Target, the T9SS C-terminal target domain-containing protein from Bacteroidota bacterium: MWRVVVLGFLLGLQAQTLGPEVRTALHYDPMRHTLVWTTPEPLTAGDKIEIVDLIGRRVAVFQPLPAEEGSFSLPALAEGLYYARWTTENGRIRAVRRFTVTR

Starting binder: DFKNLKLEEIKRDGNGYLAIIAKNEDGDYVILVVDKDGRFVRIFLETEDDLRDLTEDEYDEIVSLFSAIKKFIQ

Here is the predicted structure of the unmutated complex.
């Protein structure tokens, strides 16, 4: 009886690790034209999220406030490919995300 | 590190640049950008957590592929 319960508990633990988790990530929401960010890590005061176009030109810069998640409305951008690059104040990259702006 | 580089996508943006996106065997991307006249603009590496220009050695490795791709596109 107890060995079966322990097995079920261990299987439940593995299923729990397959559920949703908060990870450091960037996501573009095309319906709202926003950049959404998440992280379980503490932010530094110098954390920034830069939007860069194909030629490496910085078209926007955002400073996330301390939280596990947040979002920024992007400026008007031409159709094309862009990158969001999230760095700490020491220059460590937390995340990179390529996204496409369409009409 | 650029062995088996495979063309994945060619995409023109609203600013007139053409992105030629190739993927290597590790799942990382090499992006070649040319202008509307077909002139070289930039080549860079995109990984899960890096976005940087190529090193000299990486560039030299890729130059022959770039020449082949340019010939095929034109």
């Amino acid at each position: 009886m107890w060995r079966v319960v322990v097995l079920g508990f261990l299987l439940g633990l593995q299923a729990q690790t397959l559920g949703p988790e908060v990870r450091t990530a960037l996501h573009y929401d095309p319906m709202r034209h926003t950049l959404v960010w998440t992280t379980p890590e503490p932010l530094t005061a110098g954390d920034k999220i830069e939007i860069v176009d194909l030629i490496g030109r910085r078209v926007a810069v955002f400073q996330p406030l301390p939280a596990e998640e947040g979002s920024f409305s992007l400026p008007a951008l031409a159709e094309g490919l862009y990158y969001a690059r999230w760095t700490t104040e020491n220059g460590r990259i937390r995340a990179v995300r390529r996204f496409t702006v369409t009409r | 590190d650029f062995k088996n580089l495979k063309l994945e996508e060619i995409k023109r943006d609203g600013n007139g640049y053409l992105a030629i996106i190739a993927k290597n065997e590790d799942g990382d991307y090499v992006i070649l950008v040319v202008d509307k006249d077909g002139r070289f603009v930039r080549i860079f590496l995109e990984t899960e957590d890096d976005l940087r220009d190529l090193t000299e050695d990486e560039y030299d490795e890729i130059v022959s592929l770039f020449s082949a791709i340019k010939k095929f596109i034109q």

All structures and effects on binding here are computational predictions, not measurements.

## Variant 1: D13H and G14Y

Binder strand residue D13 rests against target L54 and G80, while loop residue G14 shares a backbone hydrogen bond with target E79. Should we expect D13H and G14Y to leave binding intact, or change it?

Prediction: Change it, much for the worse. H13 adds hydrogen bonding to the target's L81 backbone, and Y14 to its D53 and R57, but binder E46 loses packing against target R98. Two bulky rings may shift the binder's seating.

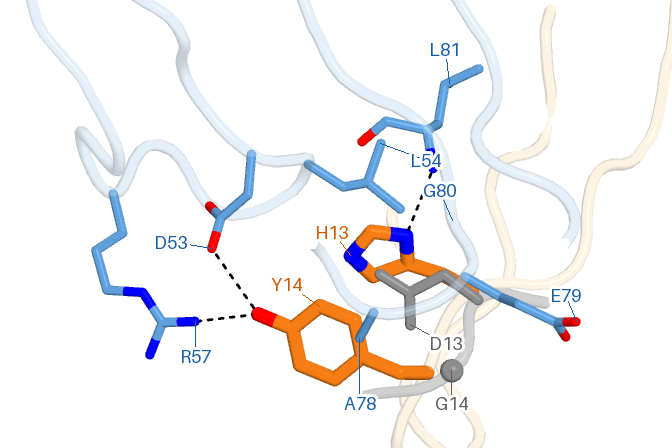
D13H and G14Y near target L54, E79 and L81, with old side chains gray, new ones orange and target residues blue. Only one of the repeated predictions is pictured each time, with dashes for its possible hydrogen bonds; only those that persist from model to model count as bonds in the text.

## Variant 2: I31V, F44M and L51H

On the binder's strands, I31 grazes target Y83 and R98, F44 lies against Y83, and L51 meets Y83 and V96. Do I31V, F44M and L51H make a better or a worse binder?

Prediction: A far worse one, with no reliable placement on the target. Losing an aromatic ring and adding a polar one may disrupt the hydrophobic cover over target Y83.

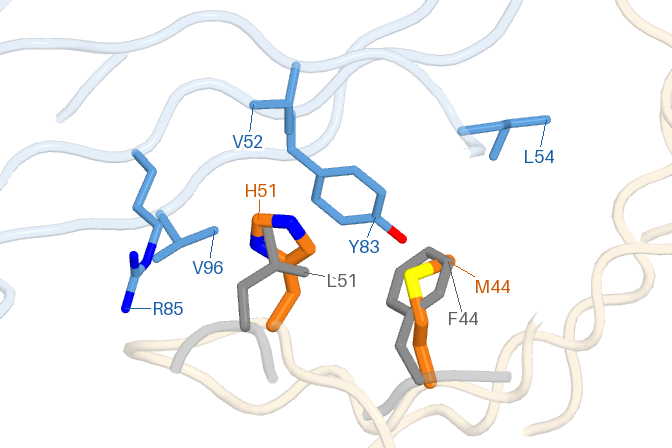
L51H and F44M beside target Y83 and V96.

## Variant 3: D13Q and E48R

Binder D13 contacts target L54 and G80, and loop residue E48 brushes target V96. With D13Q and E48R, is binding predicted to drop?

Prediction: No, it stays about level. Q13 adds a hydrogen bond to the target's L81 backbone, and R48 makes no lasting contact. Small gains and losses of packing elsewhere may cancel. The starting binder remains the reference.

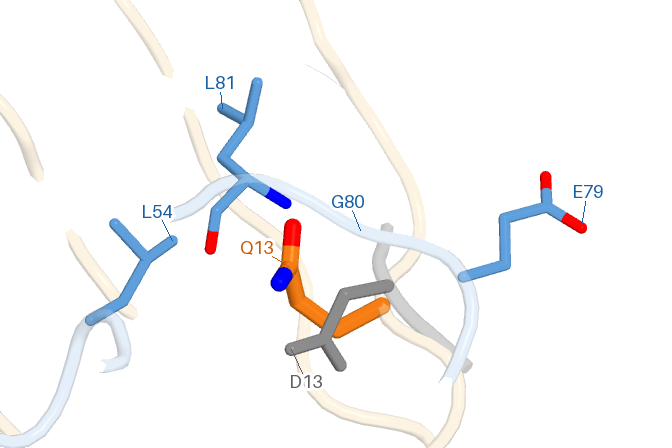
D13Q beside target L54, G80 and L81.

## Variant 4: I43A and D49E

Binder strand residue I43 has no regular target contact, and loop residue D49 skims target I93 and V96. Will I43A and D49E preserve binding or alter it?

Prediction: Alter it, for the better. A43 stays off the target and E49 only grazes target I93, so the contacts do not explain the gain. Both mutations enter the reference.

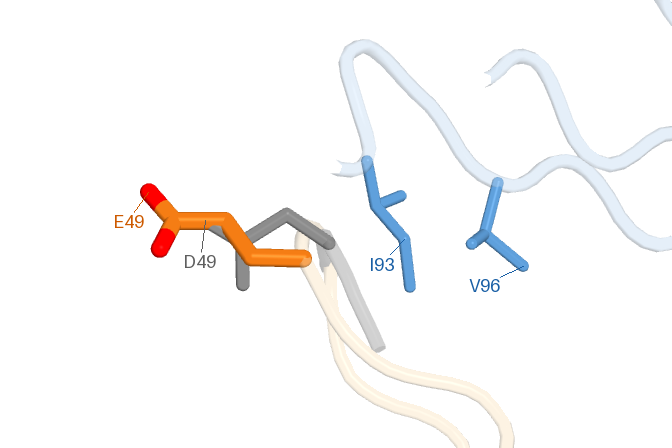
D49E near target I93 and V96.

## Variant 5: E46D and L51M

Binder strand residue E46 hydrogen-bonds to target Y83, forms a salt bridge with target R98 and leans on both. L51 covers target Y83 and V96. Do E46D and L51M improve or weaken the binder?

Prediction: They weaken it greatly. The shorter D46 keeps both polar links but loses packing against target R98, while M51 loses target V96. Side-chain fit seems to matter even when charge is preserved.

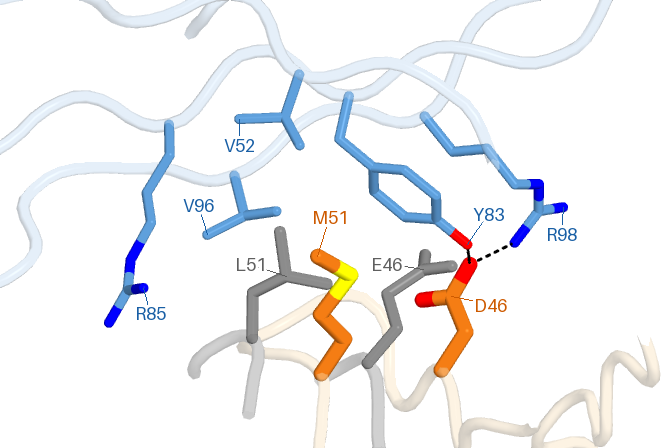
E46D and L51M beside target Y83, V96 and R98.

## Variant 6: R42K, E46R and E49A

Binder strand residue R42 hydrogen-bonds to the target's L54 backbone and lies along I55. E46 pairs with target R98, and E49 grazes target I93. Assume R42K, E46R and E49A are introduced: does binding fall?

Prediction: Yes, sharply, and the model finds no dependable complex. R46 would bring a positive charge up to target R98, a plausible cause, though the other mutations may contribute.

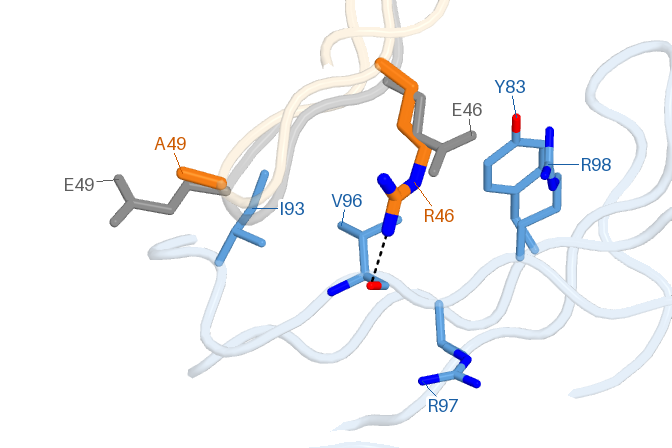
E46R and E49A near target Y83, I93 and R98.

## Variant 7: I20V and I31V

Binder strand residue I20 makes no consistent target contact, and I31 lightly touches target Y83. Should I20V and I31V leave binding as it is?

Prediction: No, they improve it, and both join the reference. Contacts are unchanged, so the smaller side chains may act through the binder's own packing. I31V now looks an unlikely culprit in variant 2.

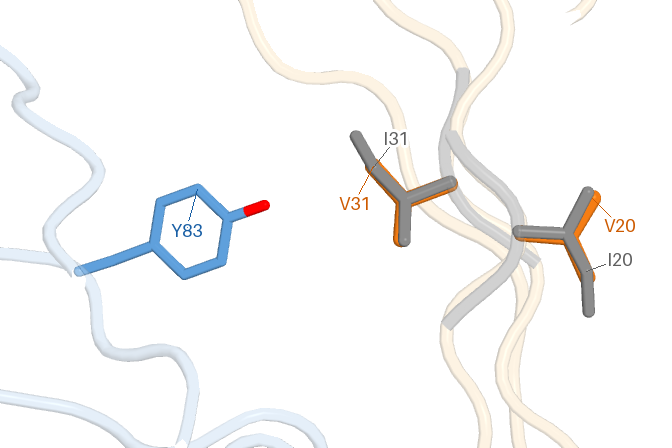
I31V and I20V, shown with target Y83.

## Variant 8: D50S and L51F

Binder D50 brushes target I93 and V96, and its strand neighbour L51 sits against target Y83 and V96. Is the binder better or worse with D50S and L51F?

Prediction: Much worse. S50 grazes only target I93. F51 reaches target R85 as well, but binder E46 loses packing against target R98. The ring may be too bulky for this patch.

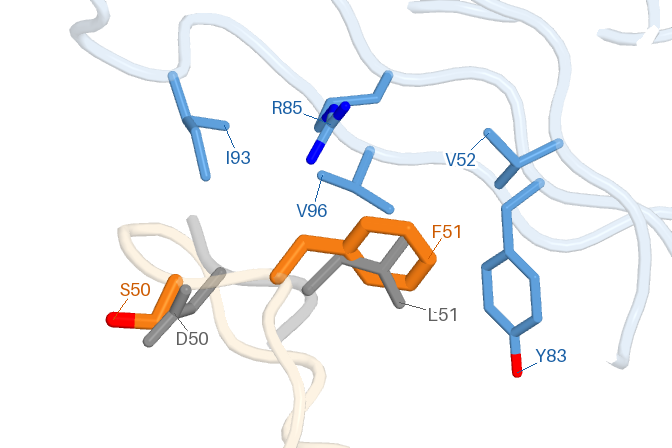
L51F and D50S near target Y83, R85, I93 and V96.

## Variant 9: K11V and G14A

Binder strand residue K11 rests on target L81, and G14 bonds backbone to backbone with target E79. Would K11V and G14A lower binding?

Prediction: No, it holds about steady, and neither is kept. Both contacts survive, suggesting that target L81 needs only a nonpolar surface and that the binder's loop has room for a methyl group.

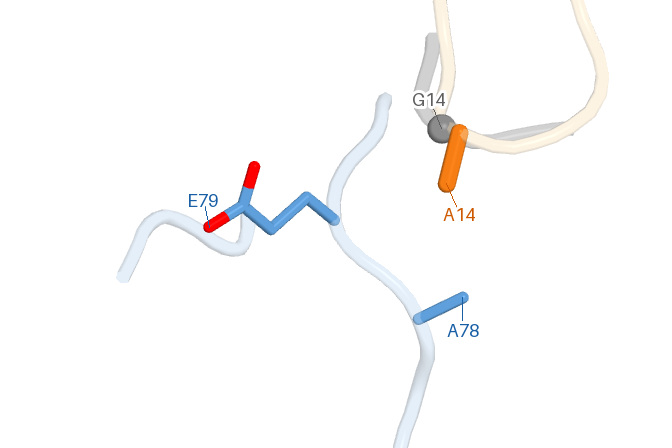
G14A beside target A78 and E79.

## Variant 10: A19Y and R42F

Binder strand residue A19 nestles against target L54, while R42 bonds to that residue's backbone and contacts target I55. Do we expect A19Y and R42F to preserve binding or change it?

Prediction: Change it, greatly for the worse, leaving no trustworthy binding position. Phenylalanine's side chain cannot donate the hydrogen bond, and tyrosine probably crowds target L54.

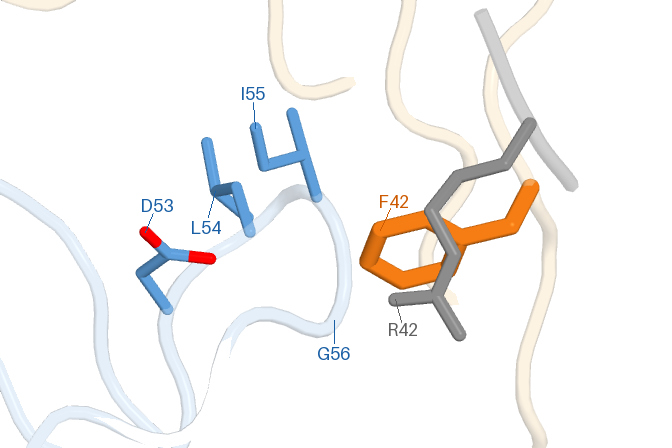
R42F near target L54 and I55, with the variant overlaid on the earlier design's pose.

## Variant 11: D50M and F72E

Binder D50 skims target I93 and V96, while helix residue F72 has no stable target contact. Do D50M and F72E yield a stronger or a weaker binder?

Prediction: A weaker one. M50 keeps the same light contacts and E72 stays off the target. Replacing a hydrophobic residue with a charge may unsettle the binder's fold.

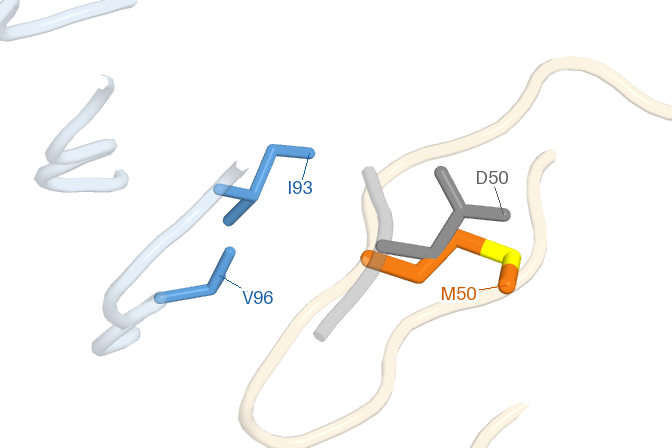
D50M beside target I93 and V96.

## Variant 12: K3G and D50M

Binder loop residue K3 lies outside the interface, and D50 is at its edge, by target I93 and V96. Suppose we introduce K3G and D50M: does binding drop?

Prediction: No, it stays comparable, and the reference stands. M50 again grazes the same residues, although binder V41 loses target I55. This points to F72E as the likelier problem in variant 11.

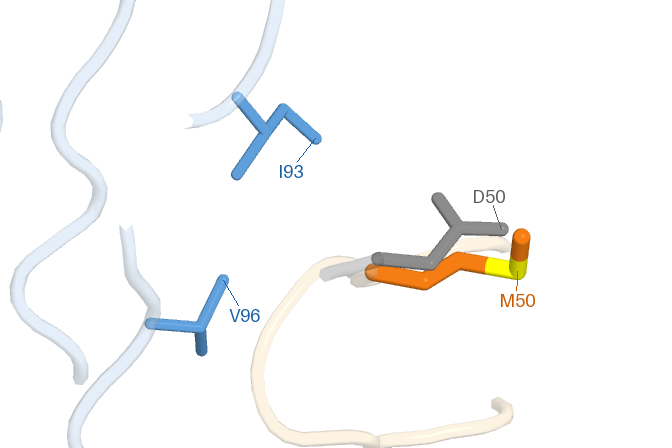
D50M with target I93 and V96.

## Variant 13: K11H, N15F and F44I

Binder K11 contacts target L81, loop residue N15 brushes target A78, and F44 lies against target Y83. Will K11H, N15F and F44I leave binding intact?

Prediction: No, it becomes far worse. H11 and I44 keep their partners and F15 settles against target A78, while binder V41 loses target I55. Isoleucine may be a poor substitute for an aromatic ring, but no single cause is isolated.

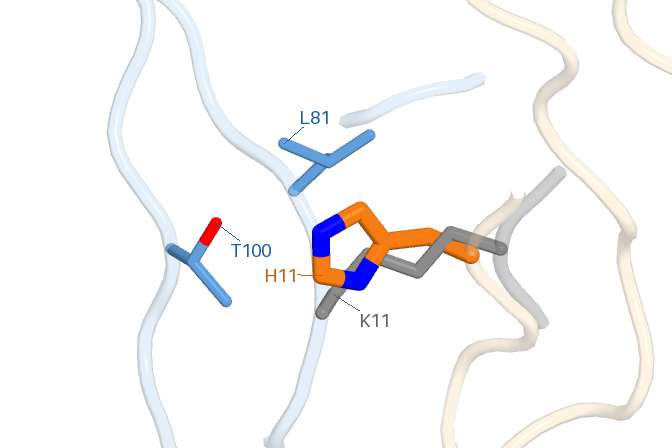
K11H beside target L81 and T100.

## Variant 14: G14A, T47G and D50M

Binder G14 shares a backbone bond with target E79, strand residue T47 grazes target V96, and D50 skims target I93 and V96. Do G14A, T47G and D50M make a better or a worse binder?

Prediction: A better one, and all three enter the reference. A14 keeps the bond and adds packing against target E79, while G47 and M50 remain peripheral. G14A and D50M each appeared in a neutral variant, so the gain may come from T47G or from the combination.

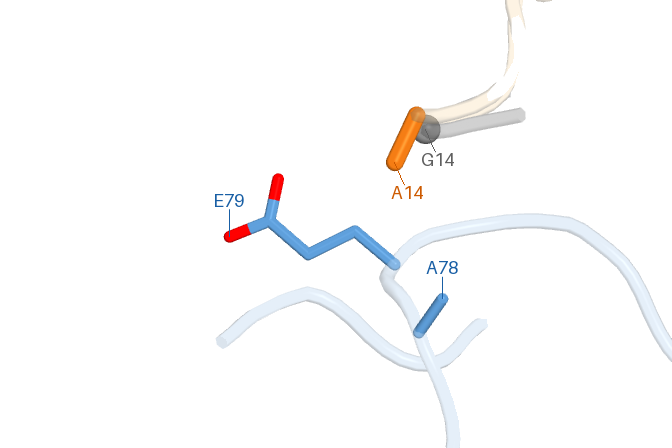
G14A next to target A78 and E79.

## Variant 15: E46Y and L51F

Binder E46 links target Y83 and R98, and L51 now contacts target Y83, R85 and V96. With E46Y and L51F, is binding expected to fall?

Prediction: Yes, it falls. Y46 hydrogen-bonds to target R98, but its position loses the salt bridge and the bond to Y83, and F51 slips off Y83. A new salt bridge from binder E9 to target R98 apparently cannot compensate.

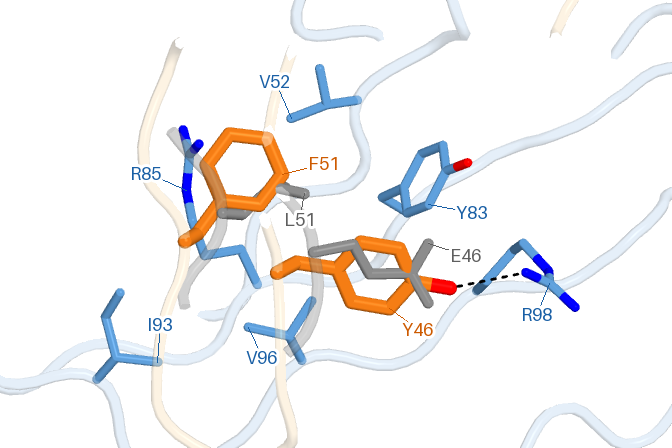
L51F and E46Y among target Y83, R85, V96 and R98.

## Variant 16: K11N and E46P

Binder K11 leans on target L81, and E46 makes polar links to target Y83 and R98. Should K11N and E46P maintain binding or change it?

Prediction: Change it, much for the worse, with no convincing docked arrangement. Proline can make neither link and probably distorts the strand, while asparagine offers target L81 little nonpolar surface.

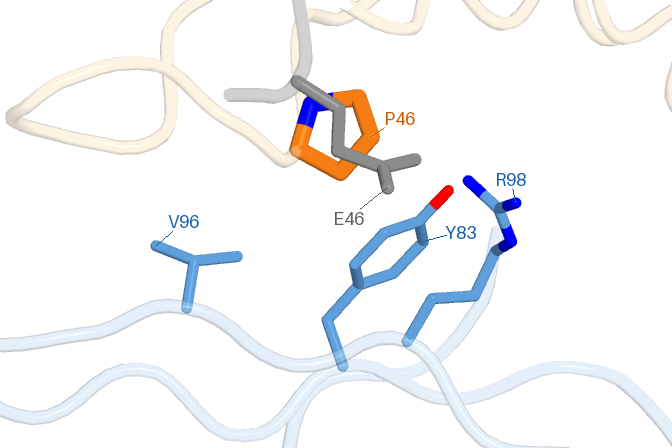
E46P near target Y83 and R98, with the variant overlaid on the earlier design's pose.

## Variant 17: D13N and R42K

Binder D13 touches target L54, and R42 bonds to the L54 backbone while lying along I55. Do D13N and R42K help or harm the binder?

Prediction: They harm it. N13 trades target L54 for G80 and a bond to the L81 backbone. K42 still contacts target I55 but loses the hydrogen bond, suggesting that positive charge alone cannot replace arginine's reach and geometry.

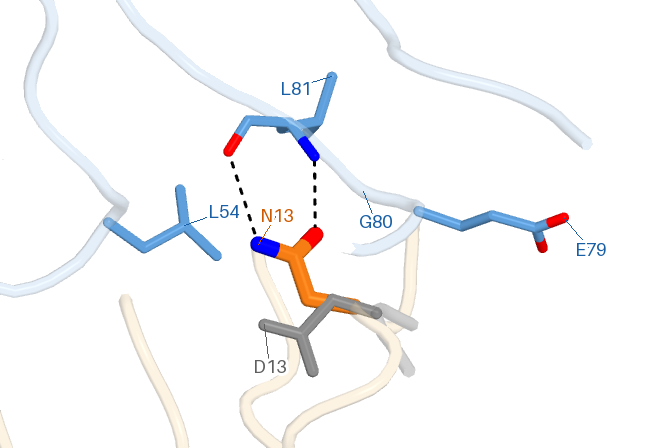
D13N beside target L54, G80 and L81.

## Variant 18: K11R, R42I and E49K

Binder K11 meets target L81, R42 holds target L54 and I55, and E49 brushes target I93, R94 and V96. Assume K11R, R42I and E49K are made: does binding decline?

Prediction: Yes, steeply. R11 adds target T100 and K49 stays peripheral, but I42 loses the hydrogen bond and only skims target L54 and I55. Binder V41 also loses I55, so a loosened hold on this target loop is a likely cause.

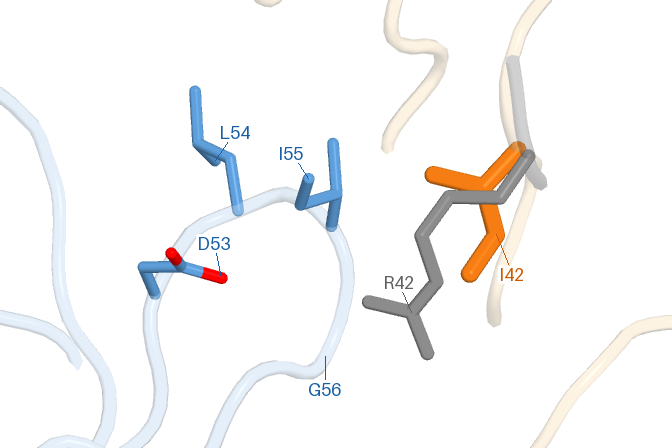
R42I beside target L54 and I55.

## Variant 19: D13N and A19L

Binder D13 and A19 both sit against target L54. Should we expect D13N and A19L to leave binding intact?

Prediction: No, it becomes much worse. L19 still contacts target L54, but N13 comes away, binder K11 loses target L81, and A14 loses target E79. The larger leucine may wedge the surfaces apart.

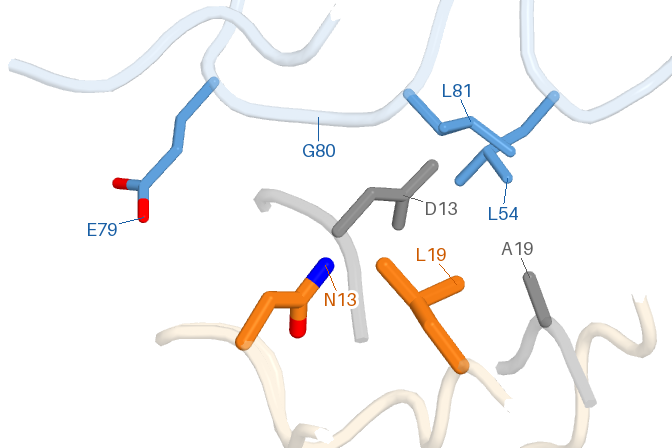
A19L and D13N near target L54, E79 and L81.

## What the target favors

The best design overall is variant 14: DFKNLKLEEIKRDANGYLAVIAKNEDGDYVVLVVDKDGRFVRAFLEGEEMLRDLTEDEYDEIVSLFSAIKKFIQ

It carries G14A, I20V, I31V, I43A, T47G, D49E and D50M. Its interface is modelled with confidence, and its predicted binding is far better than the starting binder's.

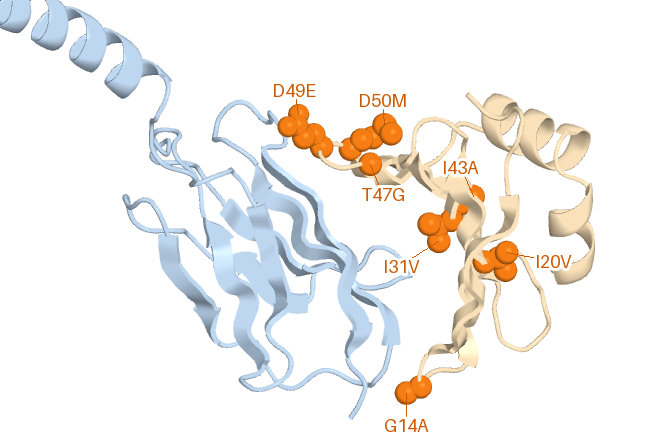
The final complex, with the target pale blue, the binder pale orange and side chains that differ from the start as orange spheres.

Mutations always came in groups, so preferences at single positions are inferences.

Around target L54 and I55, the predictions favor a nonpolar cradle of binder Y17, A19, V33 and V41, with position 19 kept small and R42 bonding to the target backbone. Around target Y83, V96 and R98, they favor aromatic F44, aliphatic L51 and E46, whose length and negative charge let it engage both Y83 and R98. Every variant that changes binder position 19, 42, 44, 46 or 51 is predicted to bind worse.

Near target E79 and L81, the predictions favor a small residue at binder position 14, preserving the backbone bond, and lysine or valine at 11. Position 13 accepts aspartate or glutamine.

The predicted gains come from modest changes at the rim or away from the interface, with the central residues preserved. The predictions argue against bulk beside target L54, positive charge facing target R98, a charge in place of binder F72, and assuming that extra contacts mean tighter binding.